Q: How can a nanobody grip a surface where water-loving carboxylates lie beside greasy side chains? The target is putidaredoxin, a bacterial electron carrier.

Target sequence: MSSIQINVTDRDGVRTEGVEWKDFESLMECLTRNKFPILATCGGNASCSTCHSYLDQKTFVKTGGTNEEEEDLLEMLDDTRHDNSRLTCQVEWSEDLDGAEIEIAPEW

Starting nanobody: EVQLLESGGGLVQPGGSLRLSCAASGFPFSKKYMSWVRQAPGKGPEWVSGISNSGSKTYYARSVKGRFTISRDNSKNTLYLQMNSLRAEDTAVYYCARALPFLSEYGTSVLIKYRGQGTLVTVSS

Predicted complex (target, then binder):
């Protein structure tokens, strides 16, 4: 089992450093396990917009960006969607993402 | 206070058409994604259609695509659903809603933030 550490800023602007992200979980699963306020209604299948977060630009590029189904869902979030938006259920663990800055997006 | 008031439901024969309307107030309607959701007797809610804030993008459940058309008039804070080629299985209470679709093992389902009281559509011979 491998893990990396990431930094998470919640909707109140509170930043938590050194959040452990384990190699067997998606970013959404990591955030849920650490009790961040992420709704995981679709169970991580890229079927809804409730796990929306912003990734720092370097991390966003390393993940390869959004896929087509994810884009359709993010488009429904018109006023909160930014260029660096991801559905965290679609962000898989990678050693390269150590030190990522994650900001939980406003509720839709 | 958010209000969503649906109208236009009724009894119609199979193959017929109905146009539903929804008057919205109490929130910035023109900035919000909107949906139609339906609920048949004894079943859970089913997402039917959605539309982007500007109206430029529309989305449909597979069961209604090609038969239903969602639209909006932001100057009147009104959401519409044109239903053509109606079938018995379209019988349900139809709700105007702030809602997002999601996929489940039973097909497209819905997360509802808020909805109106609904308007009944009955498709029967």
């Amino acid at each position: 089992m491998s893990s990396i550490q990431i930094n998470v800023t919640d909707r109140d602007g509170v930043r938590t450093e050194g959040v452990e992200w384990k190699d067997f979980e998606s970013l959404m699963e990591c955030l849920t396990r650490n009790k961040f306020p992420i709704l995981a209604t679709c169970g991580g299948n890229a079927s809804c917009s409730t796990c929306h977060s912003y990734l720092d630009q370097k991390t966003f590029v390393k993940t390869g960006g959004t896929n087509e189904e994810e884009e359709d869902l993010l488009e429904m979030l018109d006023d909160t969607r930014h260029d660096n938006s991801r559905l965290t259920c679609q962000v898989e663990w990678s050693e390269d993402l150590d030190g990522a800055e994650i900001e939980i997006a406003p509720e839709w | 206070e958010v209000q969503l008031l649906e109208s236009g439901g009724g009894l119609v024969q199979p193959g017929g058409s109905l146009r539903l309307s929804c008057a919205a107030s109490g929130f910035p309607f023109s900035k919000k994604y909107m949906s139609w959701v339906r609920q048949a007797p004894g079943k859970g809610p089913e997402w039917v259609s959605g539309i982007s804030n500007s109206g430029s993008k529309t989305y449909y459940a597979r069961s209604v695509k090609g038969r239903f058309t969602i639209s909006r008039d932001n100057s009147k804070n009104t959401l519409y659903l044109q239903m053509n080629s109606l079938r018995a299985e379209d019988t349900a209470v139809y709700y105007c809603a702030r809602a997002l679709p999601f996929l489940s093992e039973y097909g497209t389902s819905v997360l509802i933030k808020y909805r109106g009281q609904g308007t009944l559509v009955t498709v029967s011979s």

A: It must bury nonpolar surface without leaving charges stranded from water or a partner. All structures and binding outcomes here are computed, not measured. Numbering runs sequentially along each chain, not by an antibody scheme.

Q: Every mutation is in the binder and applies to the incumbent, the best design so far. Leu100 in CDR3 rests against target Met76 and Trp108. Will Leu100 to Asn let the binder engage more strongly?

A: No, less strongly, by prediction. No reliable pose emerges, but a polar amide probably suits those greasy neighbours poorly.

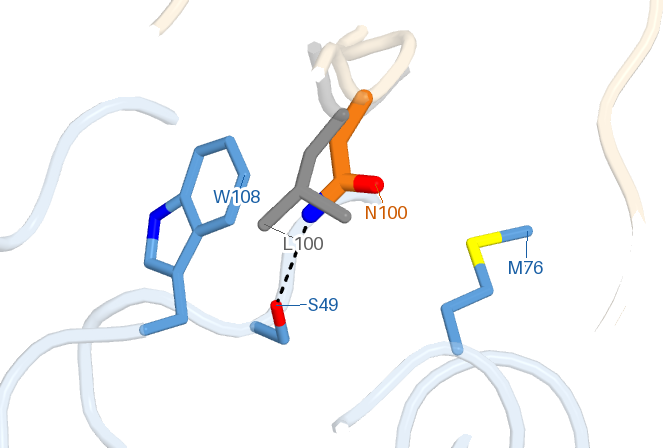
Leu100 to Asn near target Met76 and Trp108, with the old side chain gray, the new orange and the target's residues blue. Here and below, any dashes link polar atoms that lie close in one sampled model; only those that persist from model to model count as bonds in the text.

Q: In CDR3, Arg98 touches target Trp108, and Phe102 target Thr41 and Cys48. Do Arg98 to Lys and Phe102 to Ile make a weaker binder?

A: No, a stronger one is predicted, and it becomes the incumbent. Lys98 forms a salt bridge with target Asp78, Ile102 retains target Thr41, and binder Leu103 gains a backbone hydrogen bond with target Ser47. Binder Lys32 loses its bridge to target Asp79. Neither mutation can be credited alone.

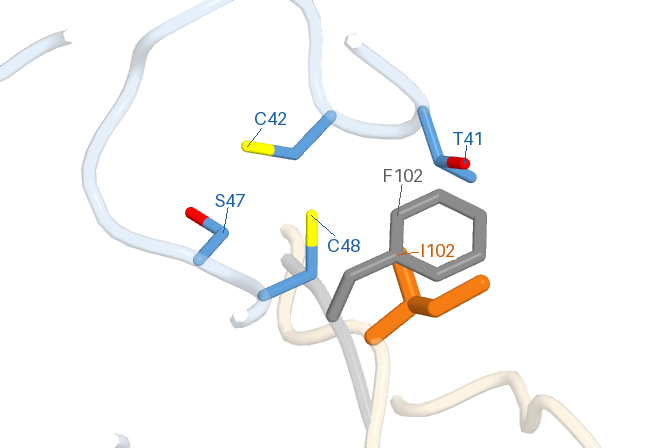
Phe102 to Ile near target Thr41 and Cys48.

Q: Along that loop, Lys98 pairs with target Asp78, Leu103 meets target Ser47, and Leu111 target Trp108. Tell me what Lys98 to Arg, Leu103 to Tyr and Leu111 to Lys do to affinity.

A: They raise predicted affinity, so all three carry forward. Arg98 reaches both Asp78 and Trp108 on the target, Tyr103 keeps target Ser47 and adds Leu73, and binder Ile102 gains target Cys48. Lys111 only grazes target Leu39. The added packing may explain the joint gain.

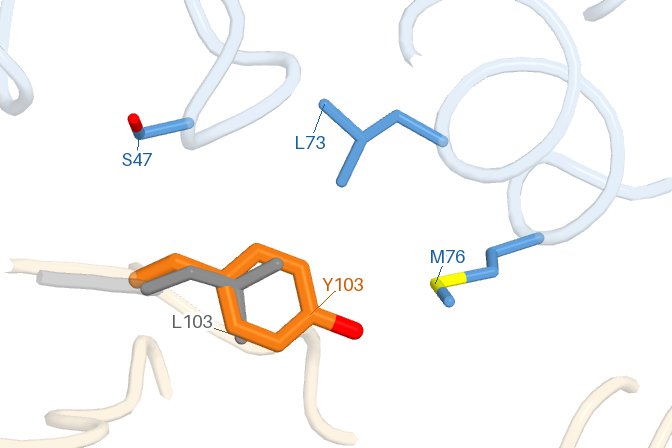
Leu103 to Tyr near target Ser47 and Leu73.

Q: Pro101 in CDR3 lies against target Met76. I only have budget for improvements. Does Pro101 to Ser qualify?

A: It doesn't; computed binding falls sharply. The binder sits differently, with Ser101 skimming target Asn45, Ser47 and Ser49. Proline's rigid ring probably shapes the loop as well as supplying contact.

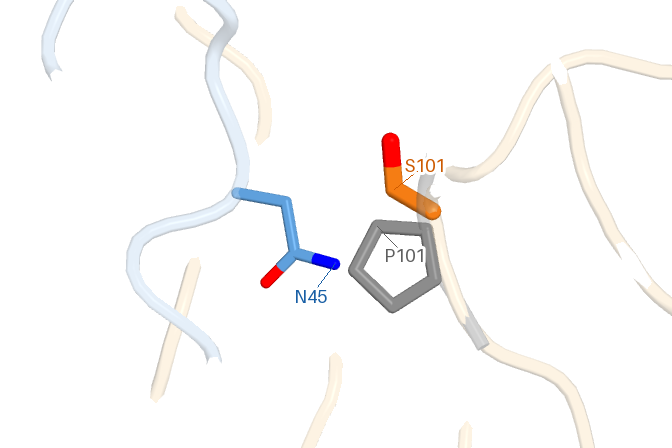
Pro101 to Ser near target Asn45, with the incumbent overlaid on the mutant's pose.

Q: Ile102 contacts target Thr41 and Cys48. Does Ile102 to Arg strengthen the binder's hold?

A: No, modelled binding gets weaker. Arg102 keeps target Cys48 but loses Thr41, although binder Tyr103 adds a hydrogen bond to target Ser47. A long, charged side chain seems a poorer fit here.

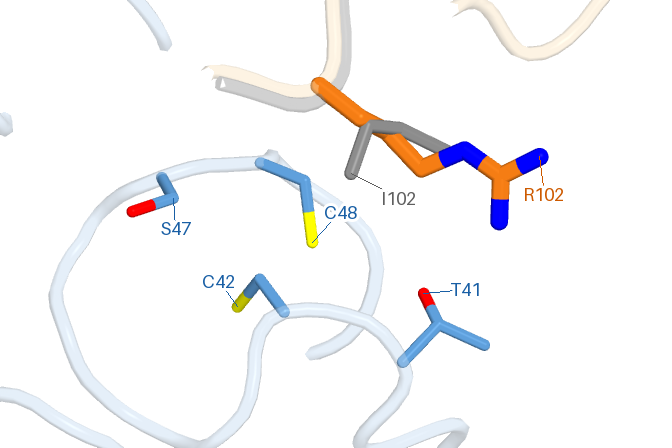
Ile102 to Arg near target Thr41 and Cys48.

Q: Tyr33 in CDR1 leans on target Met76, and its backbone hydrogen-bonds to target Asp78. Does Tyr33 to Ala make it bind better?

A: No, it is predicted to bind far worse. Ala33 keeps both contacts, but binder Pro101 shifts from target Met76 to Leu73, and binder Ile102 loses target Thr41. The large ring may brace CDR3.

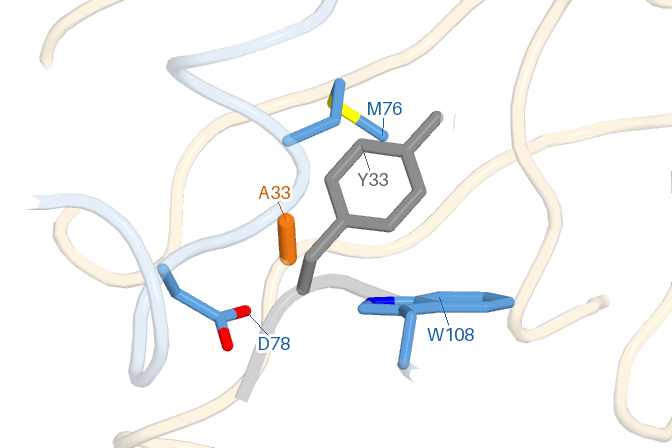
Tyr33 to Ala near target Met76 and Asp78.

Q: Ser52 in CDR2 has no consistent target contact. Will Ser52 to Leu let the binder engage more strongly?

A: Yes, more strongly in the prediction, making this mutant the incumbent. Leu52 settles against target Glu75, probably using the nonpolar carbons that even glutamate offers.

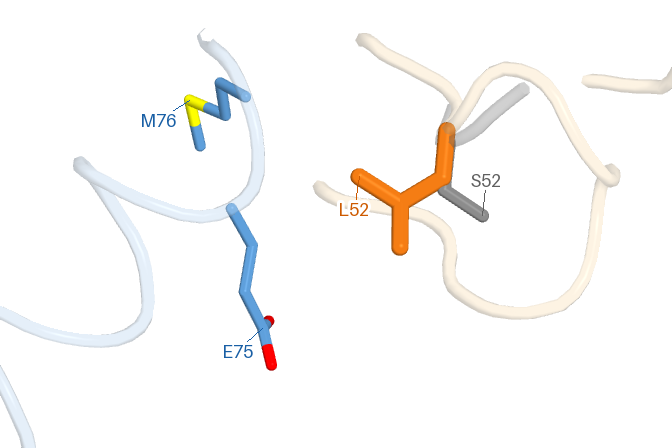
Ser52 to Leu near target Glu75 and Met76.

Q: Tyr33 still meets target Met76 and Asp78. Does Tyr33 to His make a weaker binder?

A: Yes, weaker as computed. Both contacts survive, but binder Lys113 loses its hydrogen bond to the backbone of target Trp108. Like alanine, the smaller histidine may support the surrounding interface less well.

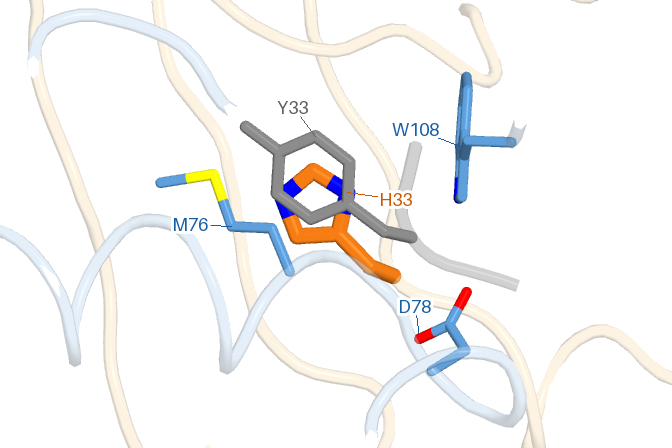
Tyr33 to His near target Met76, Asp78 and Trp108.

Q: Lys57 in CDR2 bridges target Asp72 and Glu75. In CDR3, Ala99 grazes target Trp108, and Ile102 contacts target Thr41 and Cys48. What do Lys57 to Arg, Ala99 to Val and Ile102 to Tyr do to affinity?

A: They greatly lower predicted affinity. Arg57 and Val99 preserve their contacts, while Tyr102 merely brushes the target. Despite some new packing elsewhere, binder Tyr59 loses target Asp72 and Glu75, and binder Leu100 loses target Met76. The combined bulk may unseat these neighbours.

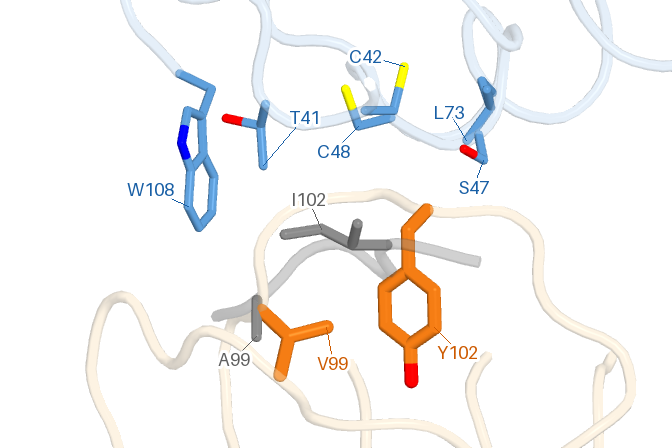
Ile102 to Tyr and Ala99 to Val near target Thr41, Cys48 and Trp108.

Q: Tyr33 meets target Met76 and Asp78, Leu52 target Glu75, and Leu100 target Met76, Leu77 and Trp108. Do Tyr33 to Arg, Leu52 to Phe and Leu100 to Met qualify for my budget?

A: They don't; expected binding drops steeply. In an altered pose, Arg33 pairs with target Asp72, Phe52 meets target Glu69, and Met100 keeps only target Met76. A new salt bridge apparently cannot replace the original packing.

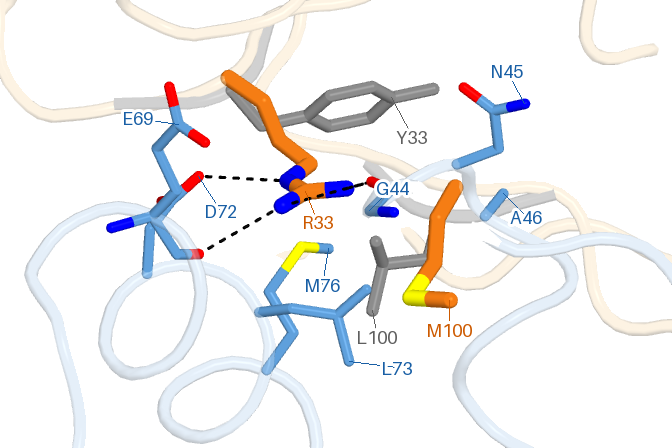
Tyr33 to Arg and Leu100 to Met near target Asp72 and Met76, with the incumbent overlaid on the mutant's pose.

Q: Tyr59 in CDR2 touches target Asp72 and Met76 and hydrogen-bonds to Glu75. Ile102 contacts target Thr41 and Cys48, while Lys111 grazes target Leu39 and Thr50. Do Tyr59 to Arg, Ile102 to Thr and Lys111 to His strengthen the hold?

A: No, modelled binding gets much weaker. Arg59 bridges target Asp72 and keeps Met76 but loses Glu75. Thr102 shifts to target Cys42, His111 meets target Trp108, and binder Leu100 loses target Leu77. The losses presumably outweigh the gains, with no single culprit isolated.

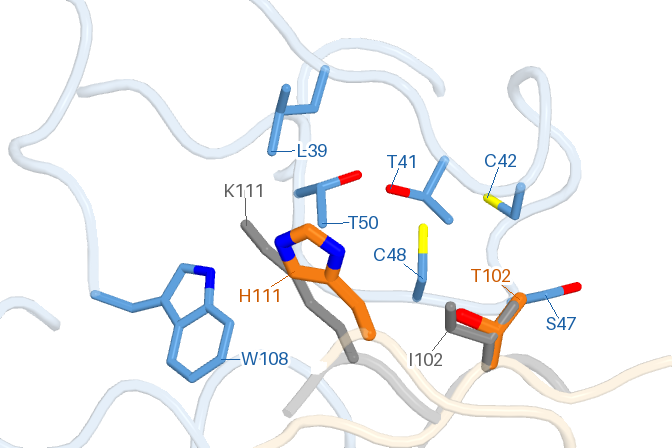
Ile102 to Thr and Lys111 to His near target Cys42 and Trp108.

Q: Leu100 nestles among target Met76, Leu77 and Trp108, and Lys111 skims target Leu39 and Thr50. Do Leu100 to Pro and Lys111 to Met make it bind better?

A: No, far worse by prediction, with no trustworthy pose to inspect. Proline may distort the loop while removing leucine's packing.

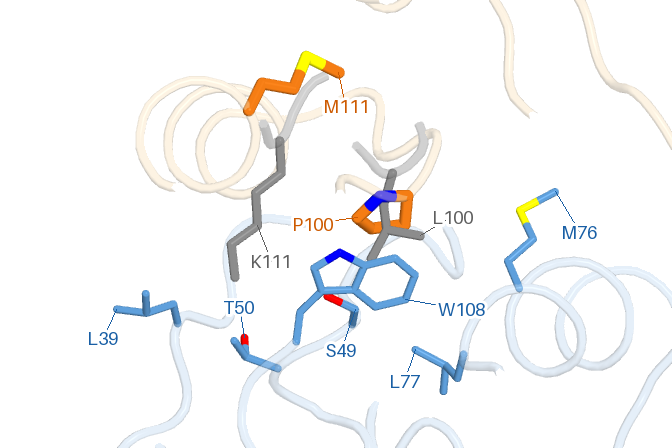
Leu100 to Pro and Lys111 to Met near target Thr50, Met76 and Trp108.

Q: Leu52 rests on target Glu75. Will Leu52 to Phe alone let the binder engage more strongly?

A: No, less strongly as modelled. Phe52 adds target Met76, but binder Lys57 and Tyr59 lose their polar bonds to target Glu75. The ring probably crowds a space that leucine fills and serine leaves open.

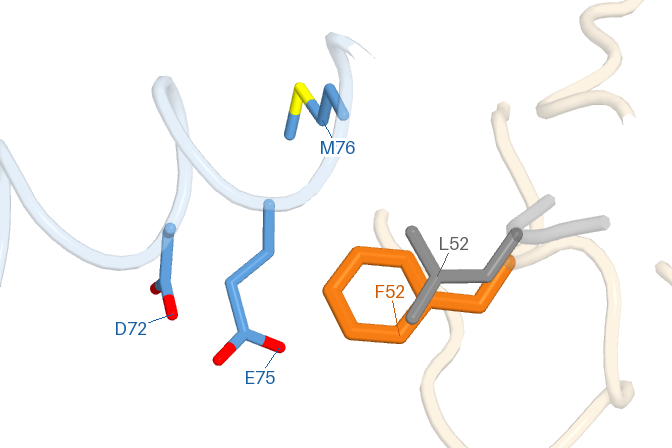
Leu52 to Phe near target Glu75 and Met76.

Q: Lys32 in CDR1 brushes target Asp78 and Asp79, and Ile102 contacts target Thr41 and Cys48. Lys113 in CDR3 lies against target Trp108 and hydrogen-bonds to its backbone. Do Lys32 to Ser, Ile102 to Asn and Lys113 to Arg make a weaker binder?

A: Yes, a much weaker one is predicted. Ser32 grazes target Asp78, Asn102 keeps only target Cys48, and Arg113 touches target Trp108 without the hydrogen bond. Packing gained elsewhere apparently cannot compensate.

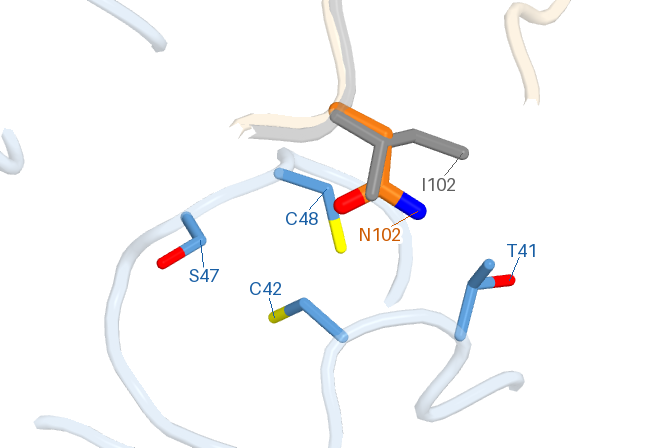
Ile102 to Asn near target Thr41 and Cys48.

Q: Val110 in CDR3 lacks a steady partner, and Lys111 barely reaches target Leu39 and Thr50. What do Val110 to Ile and Lys111 to Met do to affinity?

A: They lower computed affinity. Ile110 remains unpartnered and Met111 meets target Thr50, but binder Leu100 loses target Leu77, possibly the more valuable contact.

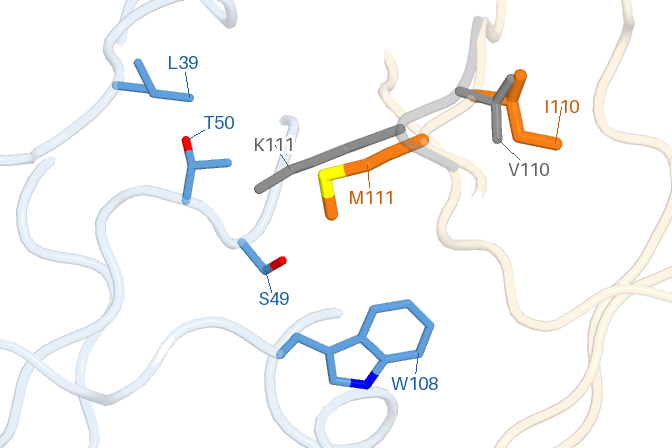
Lys111 to Met and Val110 to Ile near target Leu39 and Thr50.

Q: Lys32 skims target Asp78 and Asp79, Tyr33 meets target Met76 and Asp78, and Tyr103 target Ser47 and Leu73. Do Lys32 to His, Tyr33 to Lys and Tyr103 to His qualify as an improvement?

A: They don't; predicted binding falls heavily. The pose is too uncertain to explain why, though replacing two tyrosines plausibly strips away packing surface.

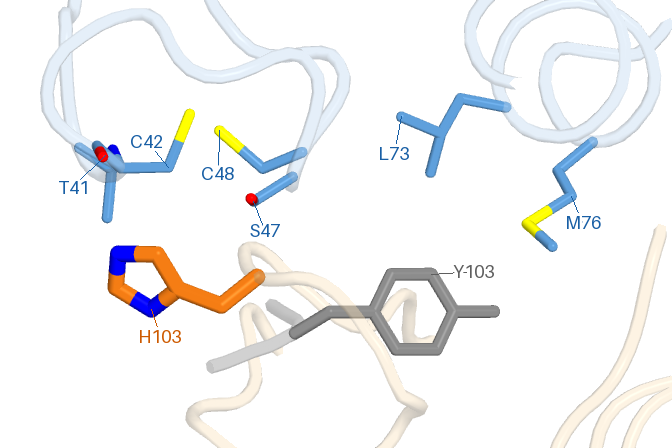
Tyr103 to His near target Ser47 and Leu73, with the mutant overlaid on the incumbent's pose.

Q: Which design comes out best overall?

A: The one carrying Ser52 to Leu, Phe102 to Ile, Leu103 to Tyr and Leu111 to Lys, with Arg98 restored. It is predicted to bind far better than the start, with moderate confidence in its interface.

Its sequence: EVQLLESGGGLVQPGGSLRLSCAASGFPFSKKYMSWVRQAPGKGPEWVSGILNSGSKTYYARSVKGRFTISRDNSKNTLYLQMNSLRAEDTAVYYCARALPIYSEYGTSVKIKYRGQGTLVTVSS

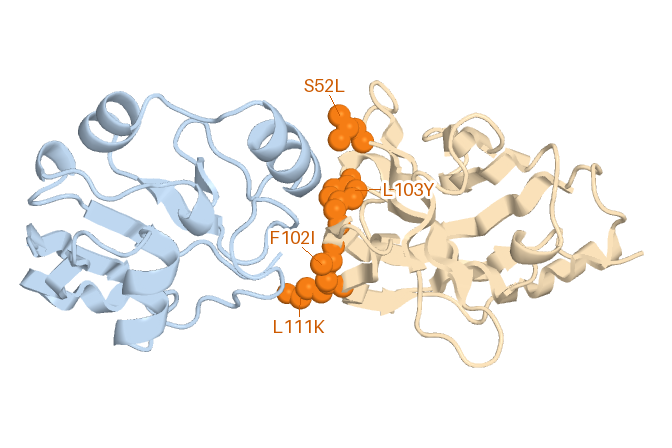
The final complex, with the target pale blue, the binder pale orange and side chains differing from the start as orange spheres.

Q: What does this target want from a binder?

A: The predictions favor nonpolar cover for target Met76, supplied by binder Tyr33, Tyr59, Leu100 and Pro101. Around it, they favor positive side chains with defined partners: Lys57 for target Asp72 and Glu75, Arg98 for target Asp78 and Trp108, and Lys113 for that tryptophan's backbone. Medium-sized aliphatic residues suit binder positions 52 and 102, and Tyr103 spans target Ser47 and Leu73, though its contribution, like those of Tyr59 and the charged residues, is never isolated.

They disfavor shrinking binder Tyr33, enlarging Leu52, or putting polar side chains at positions 100 to 102. Even on this acidic surface, they give no support to trading close packing for extra positive charge.